Student: The target is a DUF1841 family protein from Betaproteobacteria, possibly one domain of it: MKEYNPESAPEPESWLELDEQERLLLVERYHRLERIKLPNLTMHALFHTIVENQIASNLEPVVGAVERLMKEGLSRHDAVHAVGSVVAEHLFELLKNKPDDDAATTQARYNAAVERLNATSWRGGQR
The starting binder is a 74-residue minibinder: DEEEEEEEFFEKVAPKAKELLKKYKKEAKEAKKSGDKKAYEAANNFVKALSLVTRFLSSDNFEDFLEEIKAFKS

Predicted complex (target, then binder):
């Protein structure tokens, strides 16, 4: 895989064969070539990559959420960003609070947040 | 000085992130051994995410990490 475009789902096996650094660089390259202005390109690409890894690994709540958000009118790129906001929030909570919950409980909380995403409130938050 | 406060906060967070990563790796191993596919997927998802974050996060860019979290939400 030589190129990444968030509007086209990467082929899962090809994506997962890449080293994590290569995935990050591909996402960074897309945003740089599209001249998307970001406060921190590397950190943005980090969260973007985490979401794409989950999709390629067939994490069902994420795959379902992206499909649903696109049916509701979001571009795939915006759908990935919507899930990315949940990733960012939940990672911050884990790093700040370090809960005693096991991974399954933490995952269930993440899944519920992803399942609550909808295009209308995402667009309203962006406006 | 804000740089010293941010560095102190990162020094508290980084060991916790490593402990959490170790915990989820153990949970993934246990789930694999017991054949619990849902538990394995859950633990492995966080192992992947935390491994990526801890690999690229540093005291030099921790403020940027926090700002990007806010930027993604808005």
């Amino acid at each position: 895989m030589k190129e990444y475009n968030p509007e086209s789902a990467p082929e899962p096996e090809s994506w997962l064969e890449l080293d994590e650094q290569e995935r990050l660089l591909l996402v960074e390259r897309y945003h740089r070539l599209e001249r998307i202005k970001l406060p921190n390109l590397t950190m943005h690409a980090l969260f973007h990559t985490i979401v794409e890894n989950q999709i390629a690994s067939n994490l069902e709540p994420v795959v379902g959420a992206v499909e649903r958000l696109m049916k509701e009118g979001l571009s795939r790129h915006d759908a990935v960003h919507a899930v990315g906001s949940v990733v960012a929030e939940h990672l911050f909570e884990l790093l700040k609070n370090k809960p005693d919950d096991d991974a399954a409980t933490t995952q269930a909380r993440y899944n519920a947040a992803v399942e609550r995403l909808n295009a209308t409130s995402w667009r309203g938050g962006q406006r | 000085d804000e740089e010293e406060e941010e560095e102190e906060f990162f020094e508290k967070v980084a060991p916790k992130a490593k402990e959490l990563l170790k915990k989820y790796k153990k949970e993934a191993k246990e789930a694999k051994k017991s054949g619990d596919k849902k538990a394995y997927e859950a633990a492995n998802n966080f192992v992947k995410a935390l491994s990526l974050v801890t690999r690229f996060l540093s005291s030099d860019n921790f403020e940027d990490f926090l700002e990007e979290i806010k930027a993604f939400k808005s």
Where does the binder sit?

Tutor: On a mostly helical face of the target. Binder helix 1 runs past Leu94, Leu95, Lys98 and the Asp100–Asp102 loop to Ala103. Helix 2 covers Leu46, Ile50, Gln54 and Gln107, and helix 3 covers Asn40, Met43, His44, Phe47 and Phe92. The site is therefore greasy in the middle, with lysines, acids and other polar groups around it. Both the structures and the binding effects we discuss come out of a prediction model; none was measured at the bench.

Student: Start with p.Ala42Asn+p.Ile69Met, on helices 2 and 3. Is that mutant going to bind the target worse?

Tutor: No, about equally, by prediction, so the baseline stays as it was. Ala42 packs on the target's Ala103 and Gln107, and Asn42 keeps only Gln107. Ile69 packs on Ala88 and Phe92, and Met69 adds Phe47. One small loss and one small gain may cancel, though the pair can't be separated.

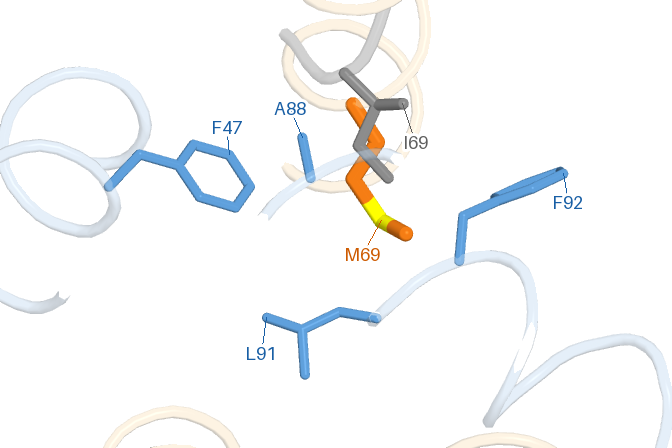
Close-up of p.Ile69Met near target Phe47, Ala88, Leu91 and Phe92, with the old side chain gray, the new one orange and the target's residues blue. Dashes in these pictures mark polar contacts in a single prediction; only those that persist from model to model count as bonds in the text.

Student: Does p.Lys16Asn+p.Leu52Ile, on helices 1 and 2, make this binder a better binder?

Tutor: Yes, a far better one, according to the model, and it becomes the new baseline. Lys16 lies against the target's Lys98, like charge beside like. Asn16 still packs there, but also packs on Leu95 and hydrogen-bonds to its backbone. Ile52 keeps Leu52's contacts with Glu20 and Leu46. Relief of the charge clash is a reasonable inference, but the two substitutions came together.

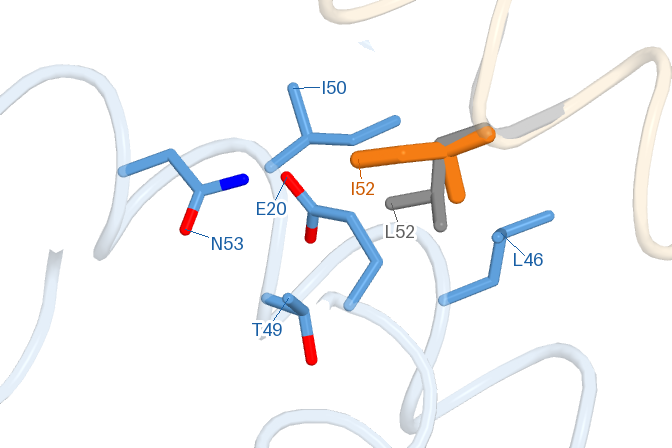
Close-up of p.Leu52Ile with target Glu20, Leu46, Thr49, Ile50 and Asn53.

Student: What does p.Asn16His+p.Lys23Pro+p.Leu66Trp+p.Glu68Arg do to the binder's affinity for the target? The first two are on helix 1, the others on helix 3.

Tutor: It lowers it greatly, in the prediction, and the baseline stays. Before, Asn16 holds the backbone of Leu95, Lys23 holds the backbone of Pro99, Asp100 and Asp101, Leu66 packs on Phe92, and Glu68 hydrogen-bonds to His44. Afterwards the model can't place the binder reliably, so there are no new contacts to read. Proline tends to disrupt a helix, which may contribute, but no single substitution can be blamed.

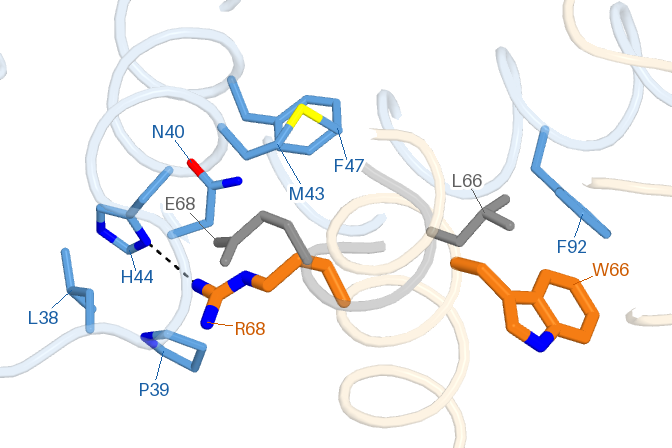
Close-up of p.Glu68Arg and p.Leu66Trp with target Leu38, Pro39, Asn40, Met43, His44, Phe47 and Phe92.

Student: What's the binding outcome of p.Glu19Ser+p.Ala42Leu, on helices 1 and 2?

Tutor: A large predicted reduction; the baseline is unchanged. Glu19 makes a salt bridge with the target's Lys98. Ser19 still packs there and hydrogen-bonds to it, but has no charge to offer. Leu42 keeps Gln107 and trades Ala103 for Ala104. The lost charge pairing probably hurts, yet these contacts look too modest to explain so large a drop.

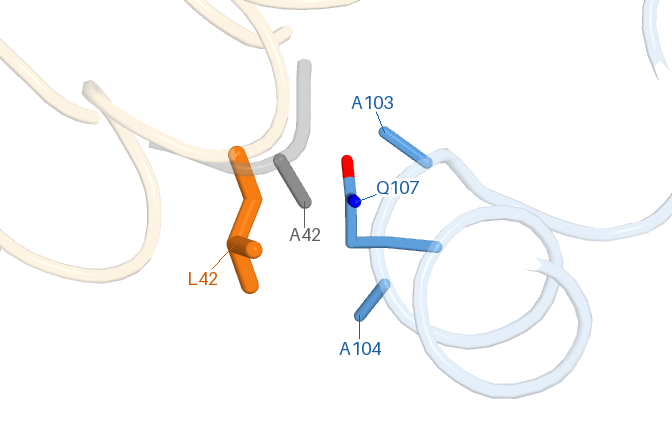
Close-up of p.Ala42Leu with target Ala103, Ala104 and Gln107.

Student: How would you describe the impact of p.Asn45Glu+p.Ile52Asn on binding? Both are on helix 2.

Tutor: Negative, most likely, so the baseline holds. Asn45 hydrogen-bonds to the target's Gln54 and Gln107, while Glu45 has only marginal contact with either. Asn52 still packs on Glu20 and Leu46 and gains a hydrogen bond to Glu20. A polar side chain is probably a poorer match for Leu46 than Ile, but the loss at 45 could matter as much.

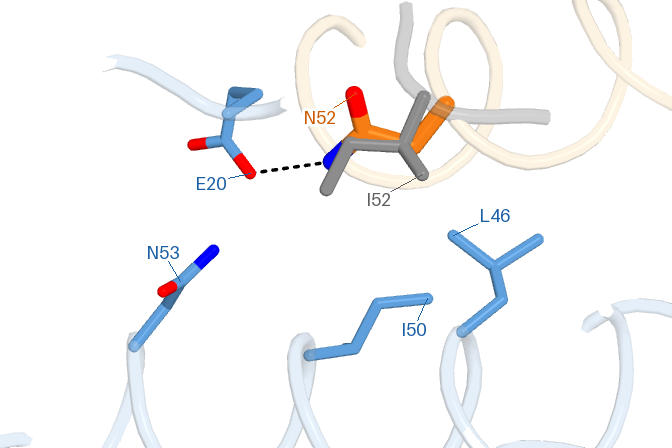
Close-up of p.Ile52Asn with target Glu20, Leu46, Ile50 and Asn53.

Student: Next is p.Glu8Asp+p.Lys23Ala on helix 1, plus p.Asp64Arg+p.Phe72Ile on helix 3. Is that mutant going to bind the target worse?

Tutor: Yes, far worse, the model expects, and the baseline stays. Glu8's salt bridge with Lys96, Lys23's hydrogen bonds to the 99–101 backbone and Asp64's packing on Asn40 all vanish, with nothing steady in their place. Phe72 packs on His44, Phe47, His81, Gly84 and Ser85; Ile72 makes only fleeting contact with the target. The smaller side chain probably fills that area less well, but four substitutions share the blame.

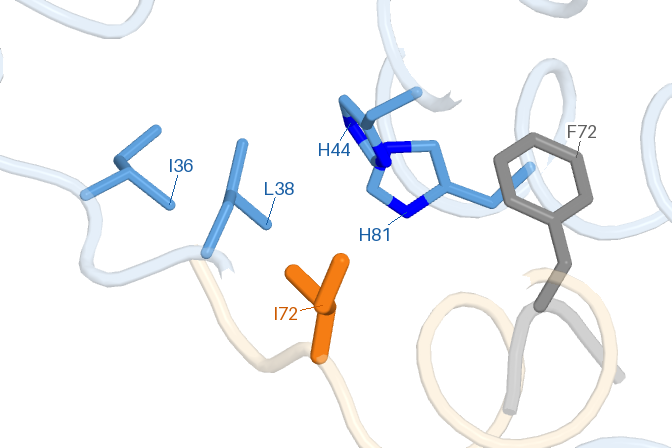
Close-up of p.Phe72Ile, the old binder laid onto the new pose, with target Ile36, Leu38, His44 and His81.

Student: Does p.Ala42Glu+p.Phe46Tyr, both on helix 2, make this binder a better binder?

Tutor: No, a worse one, as predicted, and the baseline stands. Tyr46 looks good by itself: it keeps Phe46's packing on Leu94, Thr106 and Gln107, and adds packing and a hydrogen bond with His90. Glu42, however, loses Gln107 and sits on Ala103 and Ala104, where its charge finds no partner. That may be the cost, though Asn45 and Lys48 also lose hydrogen bonds to Gln54 and Ser57.

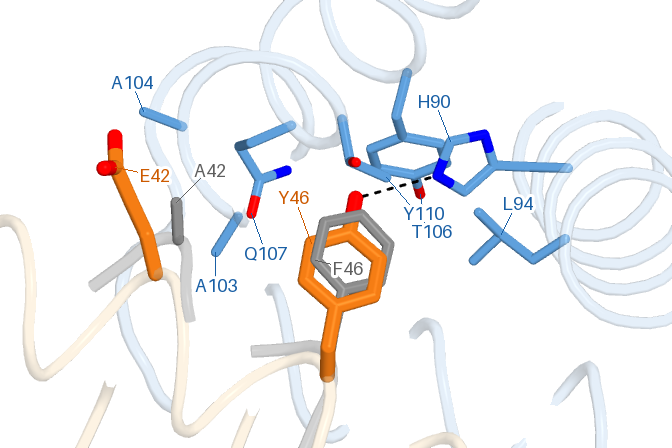
Close-up of p.Phe46Tyr and p.Ala42Glu with target His90, Leu94, Ala103, Ala104, Thr106, Gln107 and Tyr110.

Student: What does p.Val53Leu+p.Ser74Gln do to the binder's affinity for the target? One is on helix 2, the other is the last residue of the chain.

Tutor: It lowers it, by the model's estimate, leaving the baseline in place. Val53 makes only marginal contact with Leu46, Leu91 and Leu95, and Leu53 packs properly on Leu95. Ser74 grazes the target's Gly125, Gln126 and Arg127, whereas Gln74 makes no lasting contact. Those changes are small and partly favorable, so the contacts don't really explain the result.

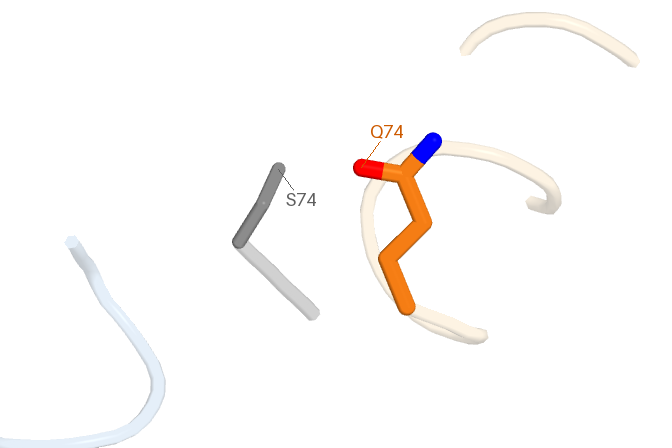
Close-up of p.Ser74Gln, the old binder laid onto the new pose, with no target residue close enough to be drawn.

Student: What's the binding outcome of p.Glu19Leu+p.Lys48His+p.Leu50Tyr+p.Phe56His? That is helix 1, helix 2 twice, and the loop after it.

Tutor: A reduction, the prediction says, and the baseline remains. Leu19 still packs on Lys98 but gives up the salt bridge. His48 loses Lys48's hydrogen bond to Ser57. Tyr50 improves its packing, on Leu91 and Leu94, while His56 keeps Leu24 and swaps Gln21 for Leu46. Losing the negative charge beside Lys98 is a likely contributor, but not an isolated one.

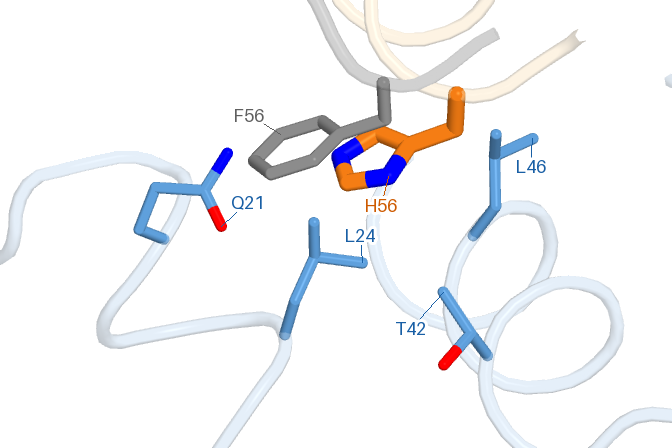
Close-up of p.Phe56His with target Gln21, Leu24, Thr42 and Leu46.

Student: How would you describe the impact of p.Phe65Asn+p.Glu68Asp, both on helix 3, on binding?

Tutor: Strongly negative, most likely; the baseline stays. Phe65 packs on the target's Met43, Phe47 and Leu95. Asn65 keeps only Met43, and gains a hydrogen bond to Asn40. Asp68 loses Phe47 and now bonds to the backbone of His44. Swapping a large aromatic for a small polar group on a greasy surface is the likelier problem, though the shorter acid may add to it.

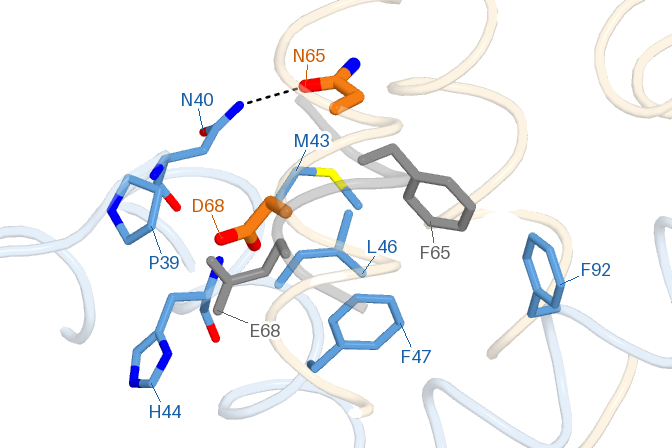
Close-up of p.Glu68Asp and p.Phe65Asn with target Pro39, Asn40, Met43, His44, Leu46, Phe47 and Phe92.

Student: Now p.Ile52Leu+p.Glu68Gln, on helices 2 and 3. Is that mutant going to bind the target worse?

Tutor: Yes, worse, in the model's view, so the baseline is kept. The new residues don't show why. Leu52 still packs on Glu20 and Leu46. Gln68 keeps Met43, His44 and Phe47, and adds hydrogen bonds to the backbone of Asn40 and His44. The losses are elsewhere: Lys48 drops Ser57, and Arg55 drops its salt bridge with Asp19. Whether they cause the decline is uncertain.

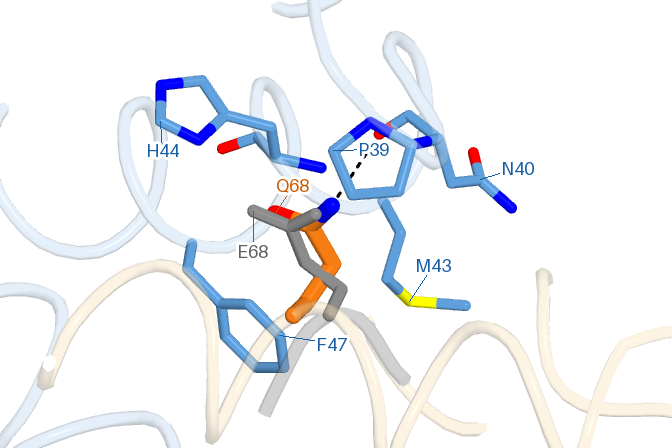
Close-up of p.Glu68Gln with target Pro39, Asn40, Met43, His44 and Phe47.

Student: Does p.Tyr24Phe+p.Phe46Gln+p.Phe72Met+p.Lys73Met make this binder a better binder? That is one substitution on helix 1, one on helix 2 and two on helix 3.

Tutor: Yes, it is predicted to, and this mutant is the new baseline. Phe24 keeps Ala103 and adds Thr106. Gln46 gives up Leu94 but hydrogen-bonds to His90 and Gln107. Met72 keeps Phe47, Gly84 and Ser85, loses both histidines and gains Ala88. Met73 still packs on Glu89. Gln46 probably suits its polar neighbors, but the four can't be ranked.

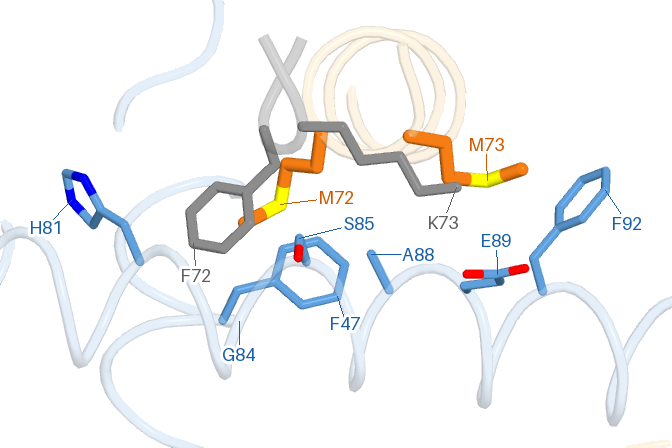
Close-up of p.Phe72Met and p.Lys73Met with target Phe47, His81, Gly84, Ser85, Ala88, Glu89 and Phe92.

Student: What does p.Asn61Lys+p.Ser74Ala do to the binder's affinity for the target? Position 61 is in the loop before helix 3.

Tutor: It lowers it, if the model is right, and the baseline stays. Lys61 packs on the target's Met43 just as Asn61 does, and Ala74 merely loses a slight touch on Gly125. The visible losses are at neighbors: Arg55 loses its salt bridge with Asp19, and Phe56 loses Glu20 and Gln21. The contacts don't say why these substitutions would cause that.

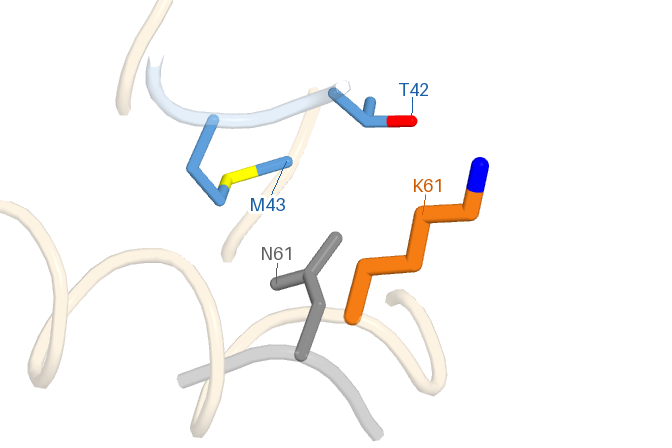
Close-up of p.Asn61Lys with target Thr42 and Met43.

Student: What's the binding outcome of p.Ile52Tyr+p.Glu67Lys, on helices 2 and 3?

Tutor: A reduction, by prediction, with no change of baseline. On paper Tyr52 gains: it keeps Glu20, Leu46 and Ile50, and adds Thr49 and a hydrogen bond to the backbone of Glu20. Glu67 is only marginally near Asn40, and Lys67 makes no steady contact at all. So the contacts leave this result unexplained, a reminder that more contacts need not mean tighter predicted binding.

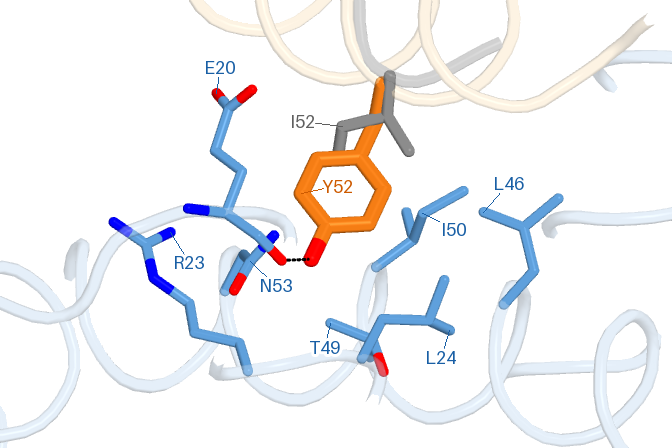
Close-up of p.Ile52Tyr with target Glu20, Arg23, Leu24, Leu46, Thr49, Ile50 and Asn53.

Student: How would you describe the impact of p.Ala49Met+p.Ile69Ala, on helices 2 and 3, on binding?

Tutor: Positive, most likely, and it becomes the new baseline. Ala49 scarcely reaches the target's Leu91, while Met49 packs on His90, Leu91 and Tyr110. Ala69 keeps Phe47 but gives up Ala88 and Phe92. The larger greasy side chain at 49 probably pays for the trimming at 69, though neither was tested alone.

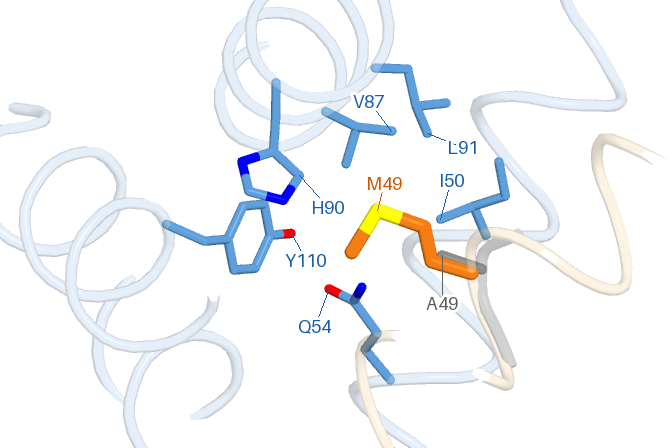
Close-up of p.Ala49Met with target Ile50, Gln54, Val87, His90, Leu91 and Tyr110.

Student: Then p.Ile52Met+p.Asn61Leu, on helix 2 and in the loop before helix 3. Is that mutant going to bind the target worse?

Tutor: Yes, far worse, the model predicts, and the baseline stays. Met52 keeps all of Ile52's partners: Glu20, Leu46, Thr49 and Ile50. Leu61 loses Asn61's packing on Met43. Nearby, Met49 loses Leu91, Phe65 loses Leu46 and Ala69 loses Phe47. Losing those greasy contacts fits a decline, but which substitution sets it off isn't clear.

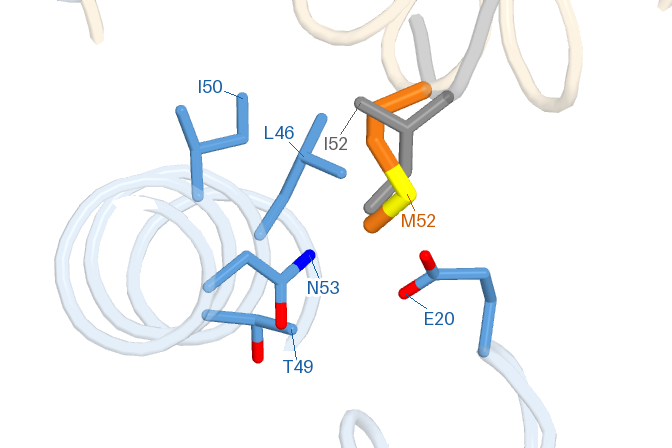
Close-up of p.Ile52Met, made together with p.Asn61Leu, with target Glu20, Leu46, Thr49, Ile50 and Asn53.

Student: Does p.Glu19Asp+p.Ile52Met, on helices 1 and 2, make this binder a better binder?

Tutor: No, a worse one, in the prediction, so the baseline holds. Asp19 keeps both the packing and the salt bridge with Lys98, and Met52 again keeps every partner of Ile52. Met49 gains Ile50, and Met72 loses His81. That is too little change to account for the result.

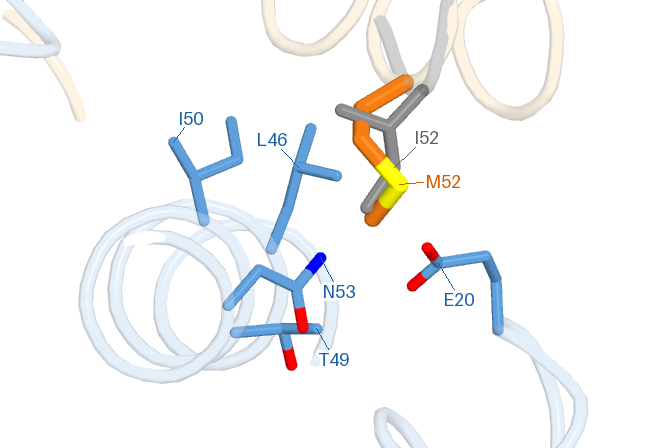
Close-up of p.Ile52Met, made together with p.Glu19Asp, with target Glu20, Leu46, Thr49, Ile50 and Asn53.

Student: What does p.Ile52Met+p.Asp64Gly, on helices 2 and 3, do to the binder's affinity for the target?

Tutor: It lowers it, the model suggests, and the baseline remains. Met52's own contacts are once more intact. Asp64 packs on the target's Asn40, and Gly64, with no side chain, only skims Asn40 and Met43. Glu68 gains a hydrogen bond to the backbone of Asn40, but Met49 loses Leu91 and Phe65 loses Leu46. The missing side chain at 64 may matter.

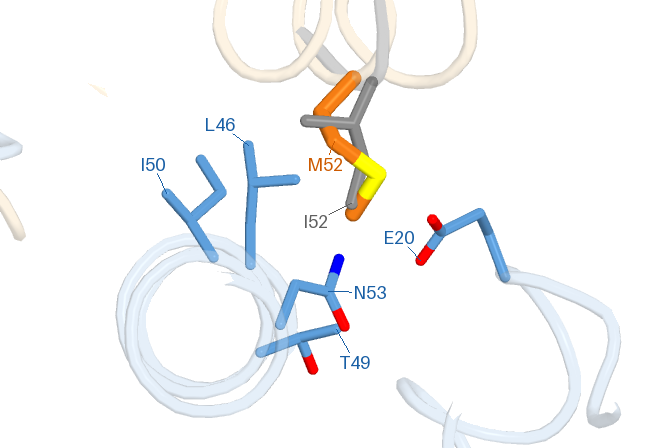
Close-up of p.Ile52Met, made together with p.Asp64Gly, with target Glu20, Leu46, Thr49, Ile50 and Asn53.

Student: What's the binding outcome of p.Glu27Gln+p.Asp64Gly, on helices 1 and 3?

Tutor: A reduction, as modelled, and the baseline is unchanged. Gln27 keeps Glu27's packing on Asp102 and its hydrogen bond to the backbone of Ala103. Gly64 again gives up firm packing on Asn40, and the Met49–Leu91 and Phe65–Leu46 contacts disappear again. Since Gln27 changes so little, Gly64 is the likelier suspect, but only by inference.

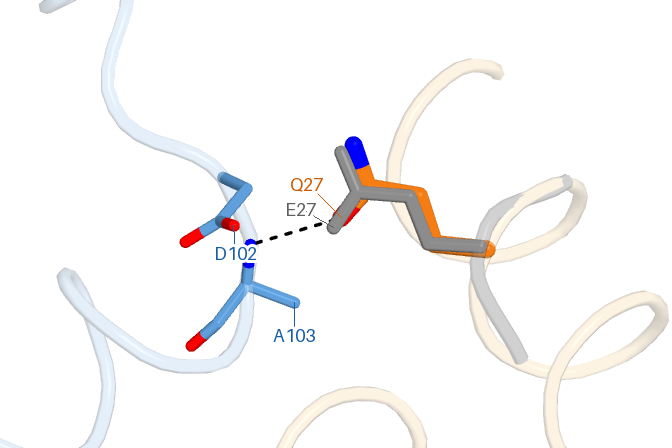
Close-up of p.Glu27Gln with target Asp102 and Ala103.

Student: Which design comes out on top, then?

Tutor: The mutant that introduced p.Ala49Met+p.Ile69Ala, which also carries the earlier gains at 16, 24, 46, 52, 72 and 73. It is predicted to bind far better than the starting design. Its sequence is: DEEEEEEEFFEKVAPNAKELLKKFKKEAKEAKKSGDKKAYEAANNQVKMLSIVTRFLSSDNFEDFLEEAKAMMS

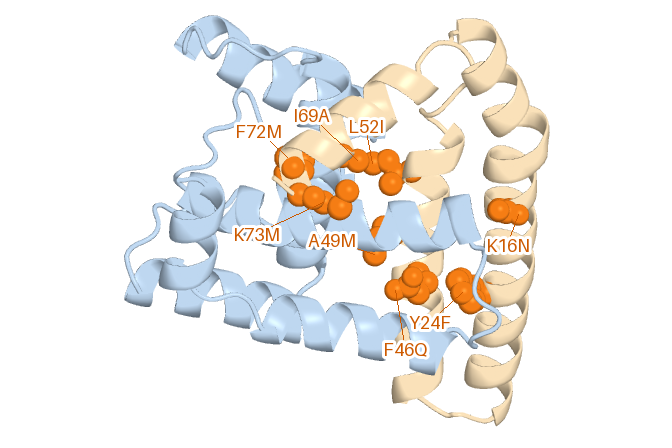
The whole final complex, target pale blue and binder pale orange, with the side chains that differ from the start as orange spheres.

Student: So what does this target want from a binder?

Tutor: On helix 1, the predictions favor acids facing the target's lysines: Glu8 for Lys96 and Glu19 for Lys98. Ser, Leu and even Asp at 19 all appear in weaker mutants, always with a partner substitution. Asn16 and Lys23 suit the exposed backbone at Leu95 and at Asp100–Asp101, and Phe24 suits Ala103 and Thr106.

On helix 2, they favor a small residue at 42, where Asn is tolerated in one pairing but Leu and Glu appear in weaker mutants. They also favor Gln46 between His90 and Gln107, Met49 on Leu91 and Tyr110, and Ile52 over Leu46 and Ile50. Asn, Leu, Tyr and Met at 52 all come with a decline, though never alone.

On helix 3, they favor Phe65 on the greasy patch around Met43 and Phe47, Glu68 beside His44, and Asp64 against Asn40. Met72 does well near Phe47, where Ile fared badly in a group of four, and Ala is enough at 69 once Met49 is present.

What to avoid, on the same evidence, is a positive charge against Lys98, a lost acid at 19, a small polar residue at 65, and proline within helix 1. Most of these lessons come from combined substitutions, so each is a good first guess to test singly.